# Side-chain replacements in a minibinder against ribosomal protein bS18 alanine N-acetyltransferase

The target was the [ribosomal protein bS18]-alanine N-acetyltransferase from Pseudomonadota.

Target sequence: MRIRPSSSDDLATILIIESLTNKIPWTEQQFLSSAEVGHHSVVIEEKEGVVGFAIYSPIVPESHLLNIAITPSNQGRGLGRQLLQKVILQNQLLGVKSLTLEVRVSNNSAISLYESEGFLKDAIRPDYYSGVVREDALLMSLLIK

Starting binder: LEIFKNLRQRPPGDPDEDVESLEEILDALYNGELENMEDGYEMSEDDYDDLQDLIDDVRDAPDEDEYERRLRAALRELDREYVVAAGLRSNQ

Modelled complex:
Amino acid sequence: MRIRPSSSDDLATILIIESLTNKIPWTEQQFLSSAEVGHHSVVIEEKEGVVGFAIYSPIVPESHLLNIAITPSNQGRGLGRQLLQKVILQNQLLGVKSLTLEVRVSNNSAISLYESEGFLKDAIRPDYYSGVVREDALLMSLLIK
Amino acid sequence: LEIFKNLRQRPPGDPDEDVESLEEILDALYNGELENMEDGYEMSEDDYDDLQDLIDDVRDAPDEDEYERRLRAALRELDREYVVAAGLRSNQ
């Protein structure tokens, strides 16, 4: 298992992971525009290759976790936690004091993971998720020492 | 979009150039001129005015530490607005 910065060679695999894990997947152009504005991107690798990714936007002293996913076949193995812990560490090293995110209110497994890592529930954003299944977002934040 | 990346990474520079760069990003968001914006995105006049006020406050910073803090705050709010404009919602 290895967590590293992504490269342009990873985009095809990231798109596949995104399509398998998100009800309204980011498009290729959305990933490209995220990179162009300078968002940080990391991948988690196993023996079979890249199995997950995370994208975050640090502007010290705050950071925004924009997207994080693990392939369905690799979920439940603690890889999501390891990836999240790496993102937290990278933000800590940059001097970030607060990391924020949005999550579907129905995504109880993700919310539980975030709470176990010290994220607190801040607020509800109505109808944040659109498309086939409209849903509120839970805003969460982590205070980093 | 390159302006975002440059402001994110560079040390404090000429205040007039930094503020002009922030205003360029804001105006492009407001006018719908940034690349890869969703077709339905529209910034309200109130949001434009609030963001312009943040940018104006960068000019008024009393020292370098406050200048950098205000510059980063304005850039952060513009980045958050771009995330909305480009539809970069979490996949969770």

Nothing was measured in a laboratory: every structure and every effect described here was a computed prediction.

Trial 1. Changing binder arginine 72 to tyrosine and tyrosine 82 to lysine, both in helix 4, was predicted to be strongly deleterious. Arg72 had rested against target Ile59, while Tyr82 had hydrogen-bonded to target Ser33 and covered Val37. The variant could not be placed reliably, so its contacts were unknown. Lysine may have been a poor substitute for a ring over valine, but the two effects could not be separated.

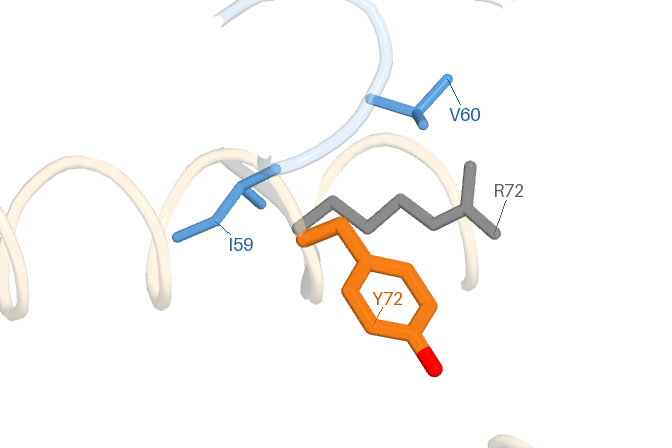
Arginine 72 to tyrosine near target Ile59 and Val60, with the variant overlaid on the earlier pose (old side chain gray, new one orange, target residues blue). Throughout, dashed lines are the polar contacts of just the one model drawn; the text follows the consensus of the predictions, so the two can differ.

Trial 2. At the binder's two ends, leucine 1 to methionine and glutamine 92 to asparagine were together predicted to be beneficial. Met1 kept the packing on target Glu36 and Val37 and added a backbone hydrogen bond to Glu36. The shorter Asn92 gave up bonds to target Arg104 and Tyr114 but bonded to Asn107 and the backbones of Leu65, Ile68 and Glu102. Either end could have supplied the gain, and this variant became the baseline.

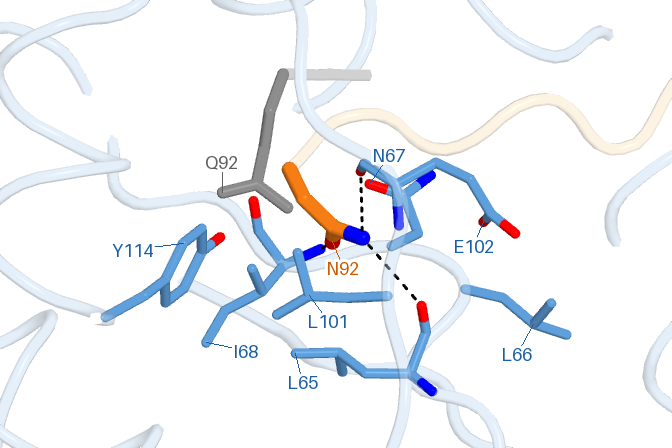
Glutamine 92 to asparagine among target residues including Leu65, Ile68, Glu102 and Tyr114.

Trial 3. Arginine 72 to isoleucine with arginine 76 to leucine, in binder helix 4, was predicted to be strongly deleterious. Ile72 only grazed target Ile59 and Val60, where arginine had packed. Leu76 still lay against target Ile59 and Glu62 but lost the salt bridge to Glu62 and the hydrogen bonds to the Ile59 and Val60 backbone. Shortening both side chains at once may have loosened the hold on this loop.

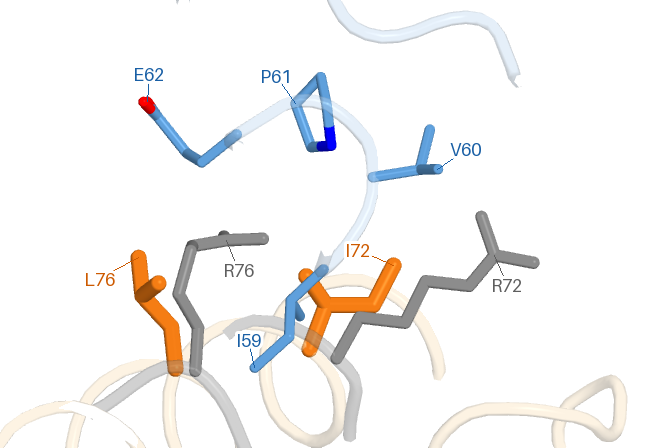
Arginine 72 to isoleucine and arginine 76 to leucine beside target Ile59, Val60, Pro61 and Glu62.

Trial 4. Binder arginine 76 to leucine, now paired with leucine 88 to glutamate in the C-terminal tail, was predicted to be deleterious. Leu76 again lacked arginine's polar bonds. Glu88 stayed against target Trp26 and Gln30 but lost Ser34. A carboxylate probably suited the surface beside the tryptophan ring less well than leucine, although neither replacement was tested alone.

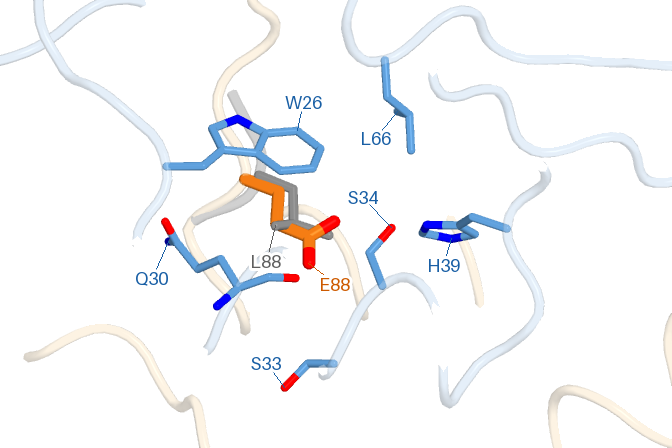
Leucine 88 to glutamate near target Trp26, Gln30 and Ser34.

Trial 5. Four binder replacements came together: lysine 5 to arginine and arginine 8 to phenylalanine in helix 1, proline 11 to glycine in the following loop, and aspartate 79 to glutamate in helix 4. The prediction was deleterious. Phe8 packed on target Gly38 and Ile59 but could not make arginine's hydrogen bonds to Ser57 and the Val37 backbone. Arg5 traded packing for bonds to the target backbone from Ala35 to Val37. Glu79 kept aspartate's bonds to target His39 and Ser57, and position 11 had no lasting contact. The ring at position 8 was a plausible but unproven cause.

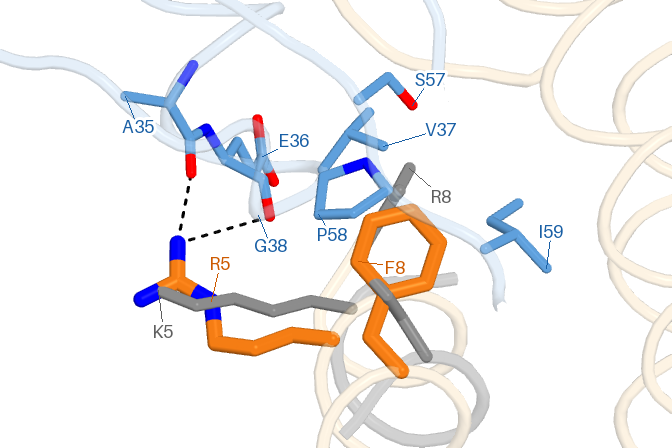
Arginine 8 to phenylalanine and lysine 5 to arginine along target Ala35 to Gly38 and Ser57 to Ile59.

Trial 6. Binder phenylalanine 4 to leucine in helix 1, with leucine 51 to isoleucine in helix 3, was predicted to be beneficial. Leu4 covered target Val37 as phenylalanine had, and position 51 stayed off the interface. These contacts did not explain the gain, though in the binder's tail Ser90 and Asn91 picked up backbone hydrogen bonds to target Tyr128 and Ile68, respectively. Both replacements entered the baseline.

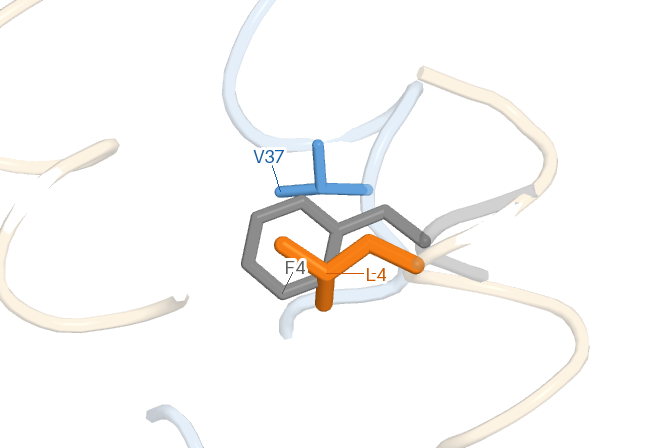
Phenylalanine 4 to leucine against target Val37.

Trial 7. The predicted effect of binder arginine 8 to glutamine plus serine 90 to glycine was neutral. Gln8 lost arginine's hydrogen bonds and retained only its packing on target Ile59. Gly90 gave up contacts with target Glu102, Tyr128 and Tyr129 but bonded backbone to backbone with Leu66. Neither original side chain seemed essential, which suggested that lost hydrogen bonds alone did not account for trial 5. The baseline was retained.

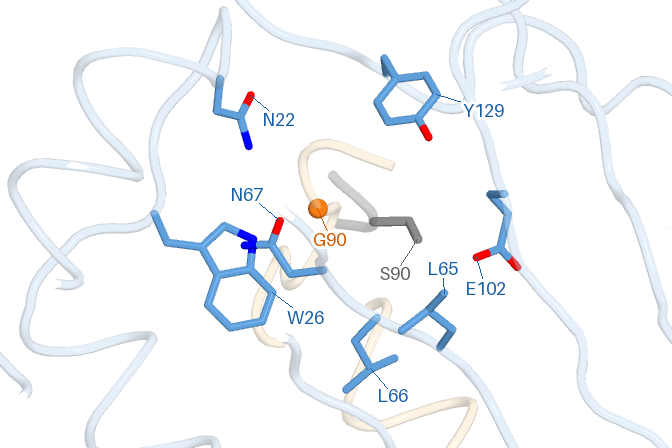
Serine 90 to glycine near target Leu66, Asn67, Glu102 and Tyr129.

Trial 8. Binder asparagine 36 to serine in a loop, tyrosine 82 to glutamate, serine 90 to leucine and asparagine 91 to arginine were jointly predicted to be strongly deleterious. Ser36 hardly reached target Gln29, while Glu82 lost target Ser33 and only brushed Val37. Leu90 pressed against target Leu66, Asn67, Leu101 and Glu102. Arg91 abandoned asparagine's bonds to target Glu18, Leu66, Asn67 and Ile68 and lay toward Ile24 and Trp26. The missing ring at 82 and the bulkier tail were both reasonable suspects.

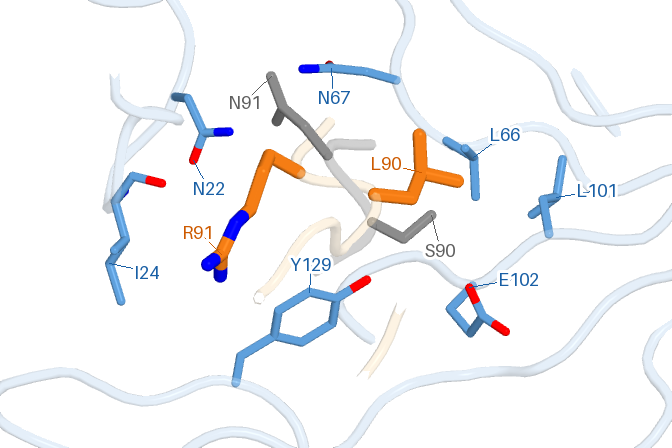
Serine 90 to leucine and asparagine 91 to arginine among target Asn22, Ile24, Leu66, Asn67, Glu102 and Tyr129.

Trial 9. Reverting binder leucine 4 to phenylalanine and asparagine 92 to glutamine was predicted to be neutral, and the baseline stood. Phe4 again covered target Val37. Gln92 kept the packing on target Ile68, lost Tyr114, and bonded through its backbone to Arg104 and Asn107. Since each reversion undid half of an earlier beneficial pair, those gains may have owed something to Met1 and Ile51, or to context.

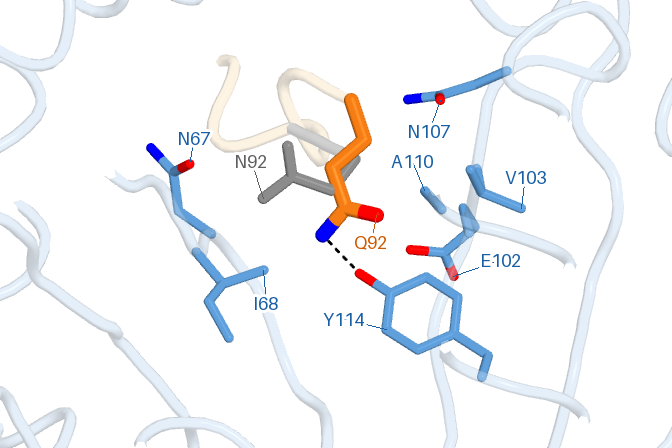
Asparagine 92 to glutamine near target Ile68, Asn107 and Tyr114.

Trial 10. The binder received glutamate 2 to aspartate and leucine 4 to methionine in helix 1, leucine 75 to tyrosine in helix 4, and leucine 88 to alanine. This set was predicted to be strongly deleterious. Asp2 lost a marginal contact with target Glu36, while Met4 and Tyr75 kept the packing on target Val37 and Ile59, respectively. Ala88 still met target Trp26 and Gln30 but, like glutamate earlier, missed Ser34. That site may have needed leucine's nonpolar bulk, though the larger Tyr75 could also have contributed.

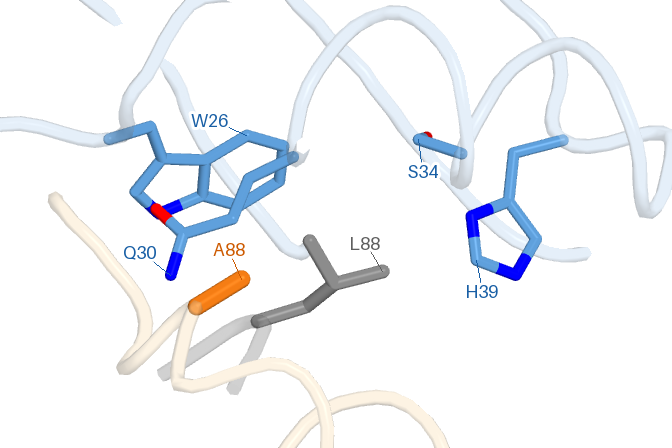
Leucine 88 to alanine beside target Trp26, Gln30, Ser34 and His39.

Trial 11. Binder asparagine 36 to histidine, with arginine 80 to threonine in helix 4, was predicted to be neutral and was not carried forward. His36 leaned on target Gln29 just as asparagine had, and neither residue at position 80 held a persistent contact with the target.

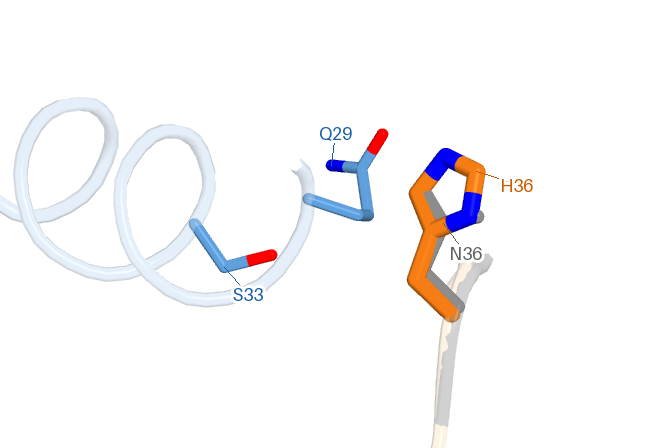
Asparagine 36 to histidine near target Gln29 and Ser33.

Trial 12. In the binder's tail, serine 90 to tryptophan with asparagine 92 to methionine was predicted to be deleterious. Trp90 lost target Glu102 and extended to Ile68 and Tyr114, which Asn92 had contacted. Met92 lay against target Thr21 instead, and binder Asn91 lost its backbone bond to target Leu66. The large ring appeared to have displaced its neighbors.

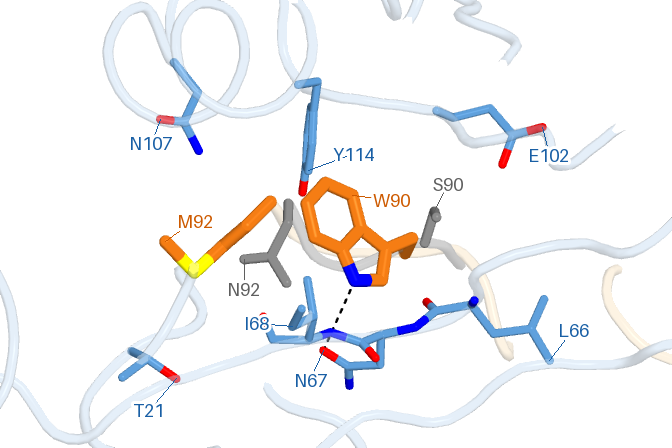
Serine 90 to tryptophan and asparagine 92 to methionine among target Thr21, Asn67, Ile68, Asn107 and Tyr114.

Trial 13. Binder arginine 8 to tyrosine, tyrosine 82 to alanine, alanine 86 to histidine at the end of helix 4, and serine 90 to valine drew a strongly deleterious prediction. Tyr8 hydrogen-bonded to target His39 and Ser57, and His86 packed on target Ser33. However, Ala82 no longer reached target Ser33 or Val37, and Val90 packed on target His64, Leu66 and Glu102 without serine's bonds to the last two. The vacancy at 82 and the branched side chain at 90 may have outweighed the new contacts.

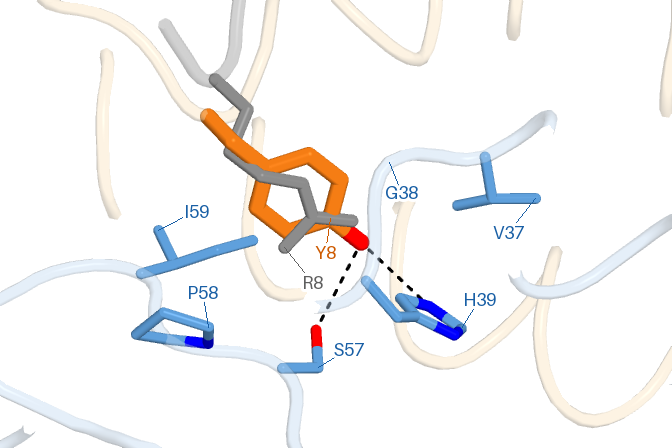
Arginine 8 to tyrosine beside target Val37 to His39 and Ser57 to Ile59.

Trial 14. Binder lysine 5 to arginine, proline 11 to glycine, arginine 72 to tyrosine and alanine 86 to histidine were together predicted to be beneficial. Arg5 kept the packing on target Glu36 to Gly38 and added a hydrogen bond to the Glu36 backbone. His86 added packing on target Ser33 while preserving the backbone bond to Gln30. Tyr72 covered target Ile59 and Val60 as arginine had, and Gly11 stayed off the interface. All four joined the baseline, with the credit undivided. Each had appeared in a deleterious set, suggesting that their earlier partners, such as Lys82, had done the damage.

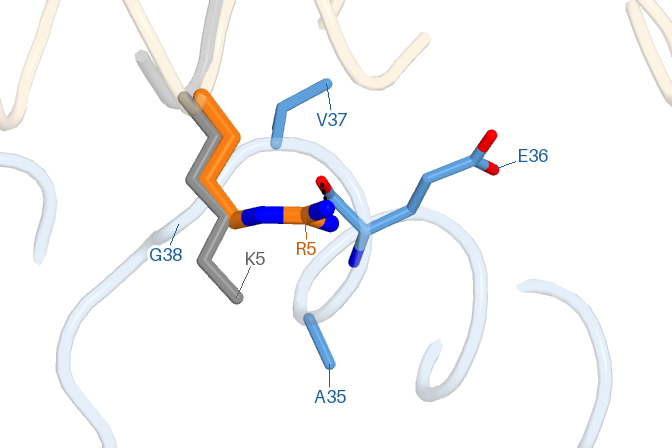
Lysine 5 to arginine alongside target Ala35, Glu36, Val37 and Gly38.

Trial 15. Binder arginine 76 to histidine with asparagine 92 to serine was predicted to be neutral, leaving the baseline in place. His76 packed on target Ile59 and Glu62 without arginine's salt bridge or hydrogen bonds. Ser92 lost target Glu102, Val103, Arg104 and Tyr114, holding Asn22 and Asn107 through its backbone. The salt bridge thus seemed dispensable, and its loss alone was unlikely to explain the Leu76 results.

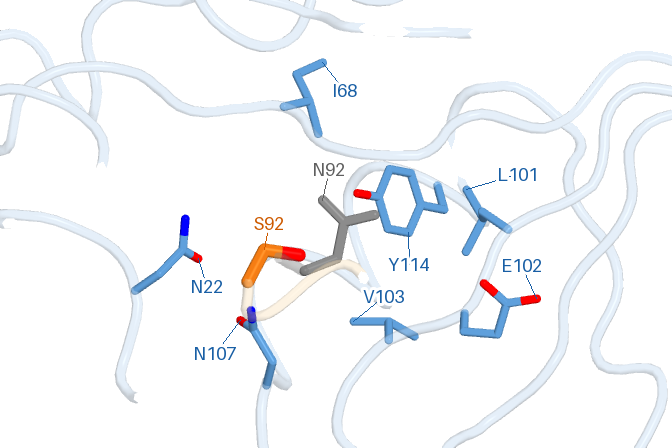
Asparagine 92 to serine near target Asn22, Glu102, Val103, Asn107 and Tyr114.

Trial 16. Binder tyrosine 82 to histidine with serine 90 to phenylalanine was predicted to be deleterious. His82 kept target Val37 but lost Ser33. Phe90 left target Glu102 to pack along Leu65 to Ile68 and against Leu101. As with the other enlargements at 90, extra packing came with a poorer result, although the smaller ring at 82 may have shared the cost.

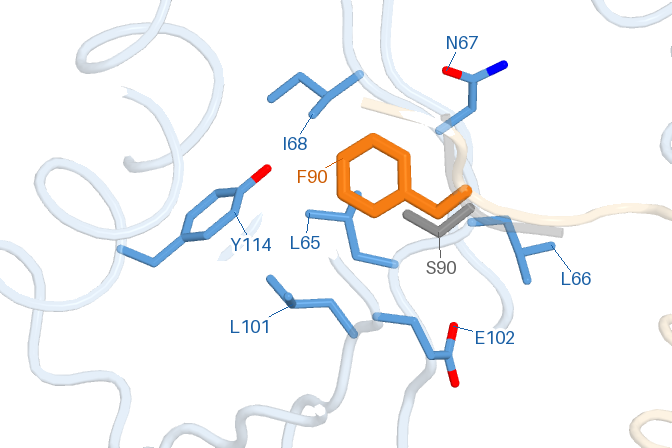
Serine 90 to phenylalanine beside target Leu65 to Ile68, Leu101 and Glu102.

The best design was that of trial 14, carrying Met1, Leu4, Arg5, Gly11, Ile51, Tyr72, His86 and Asn92. It was predicted to be far better than the start, with a confidently modelled interface.

Final binder: MEILRNLRQRGPGDPDEDVESLEEILDALYNGELENMEDGYEMSEDDYDDIQDLIDDVRDAPDEDEYERRLYAALRELDREYVVAHGLRSNN

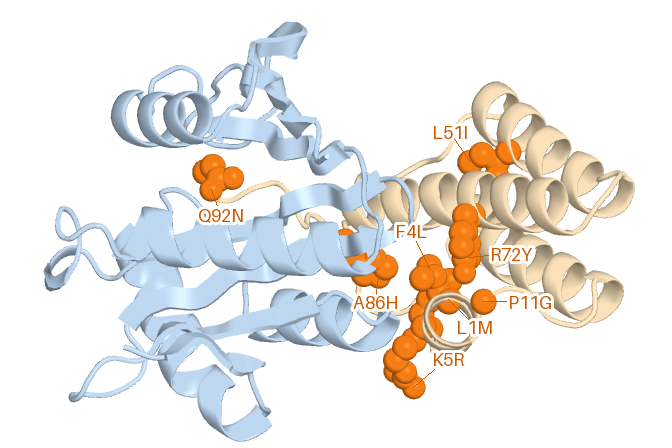
The final complex, with the target pale blue, the binder pale orange and side chains that differ from the start as orange spheres.

The predictions favored a binder that held three parts of this target, although every preference was inferred from grouped replacements. Over target Ser33 to Gly38, they favored binder Tyr82, leucine or phenylalanine at 4, and Met1, Arg5 and His86 alongside. Every variant that replaced Tyr82 was predicted to be deleterious.

Around target Ile59, they favored arginine or tyrosine at binder position 72, leucine at 75, and arginine or histidine at 76, with Asp79 bonding to target His39 and Ser57. Binder position 8 accepted arginine or glutamine. Aromatic rings at 8, isoleucine at 72 and leucine at 76 appeared only in deleterious sets.

In the tail, they favored binder Leu88 against target Trp26 and Ser34, serine or glycine at 90, and Asn91 bonding to target Leu66 and Asn67. Position 92 accepted asparagine, glutamine or serine. The replacements to avoid there were alanine or glutamate at 88, arginine at 91, methionine at 92 and, most consistently, anything larger than serine at 90.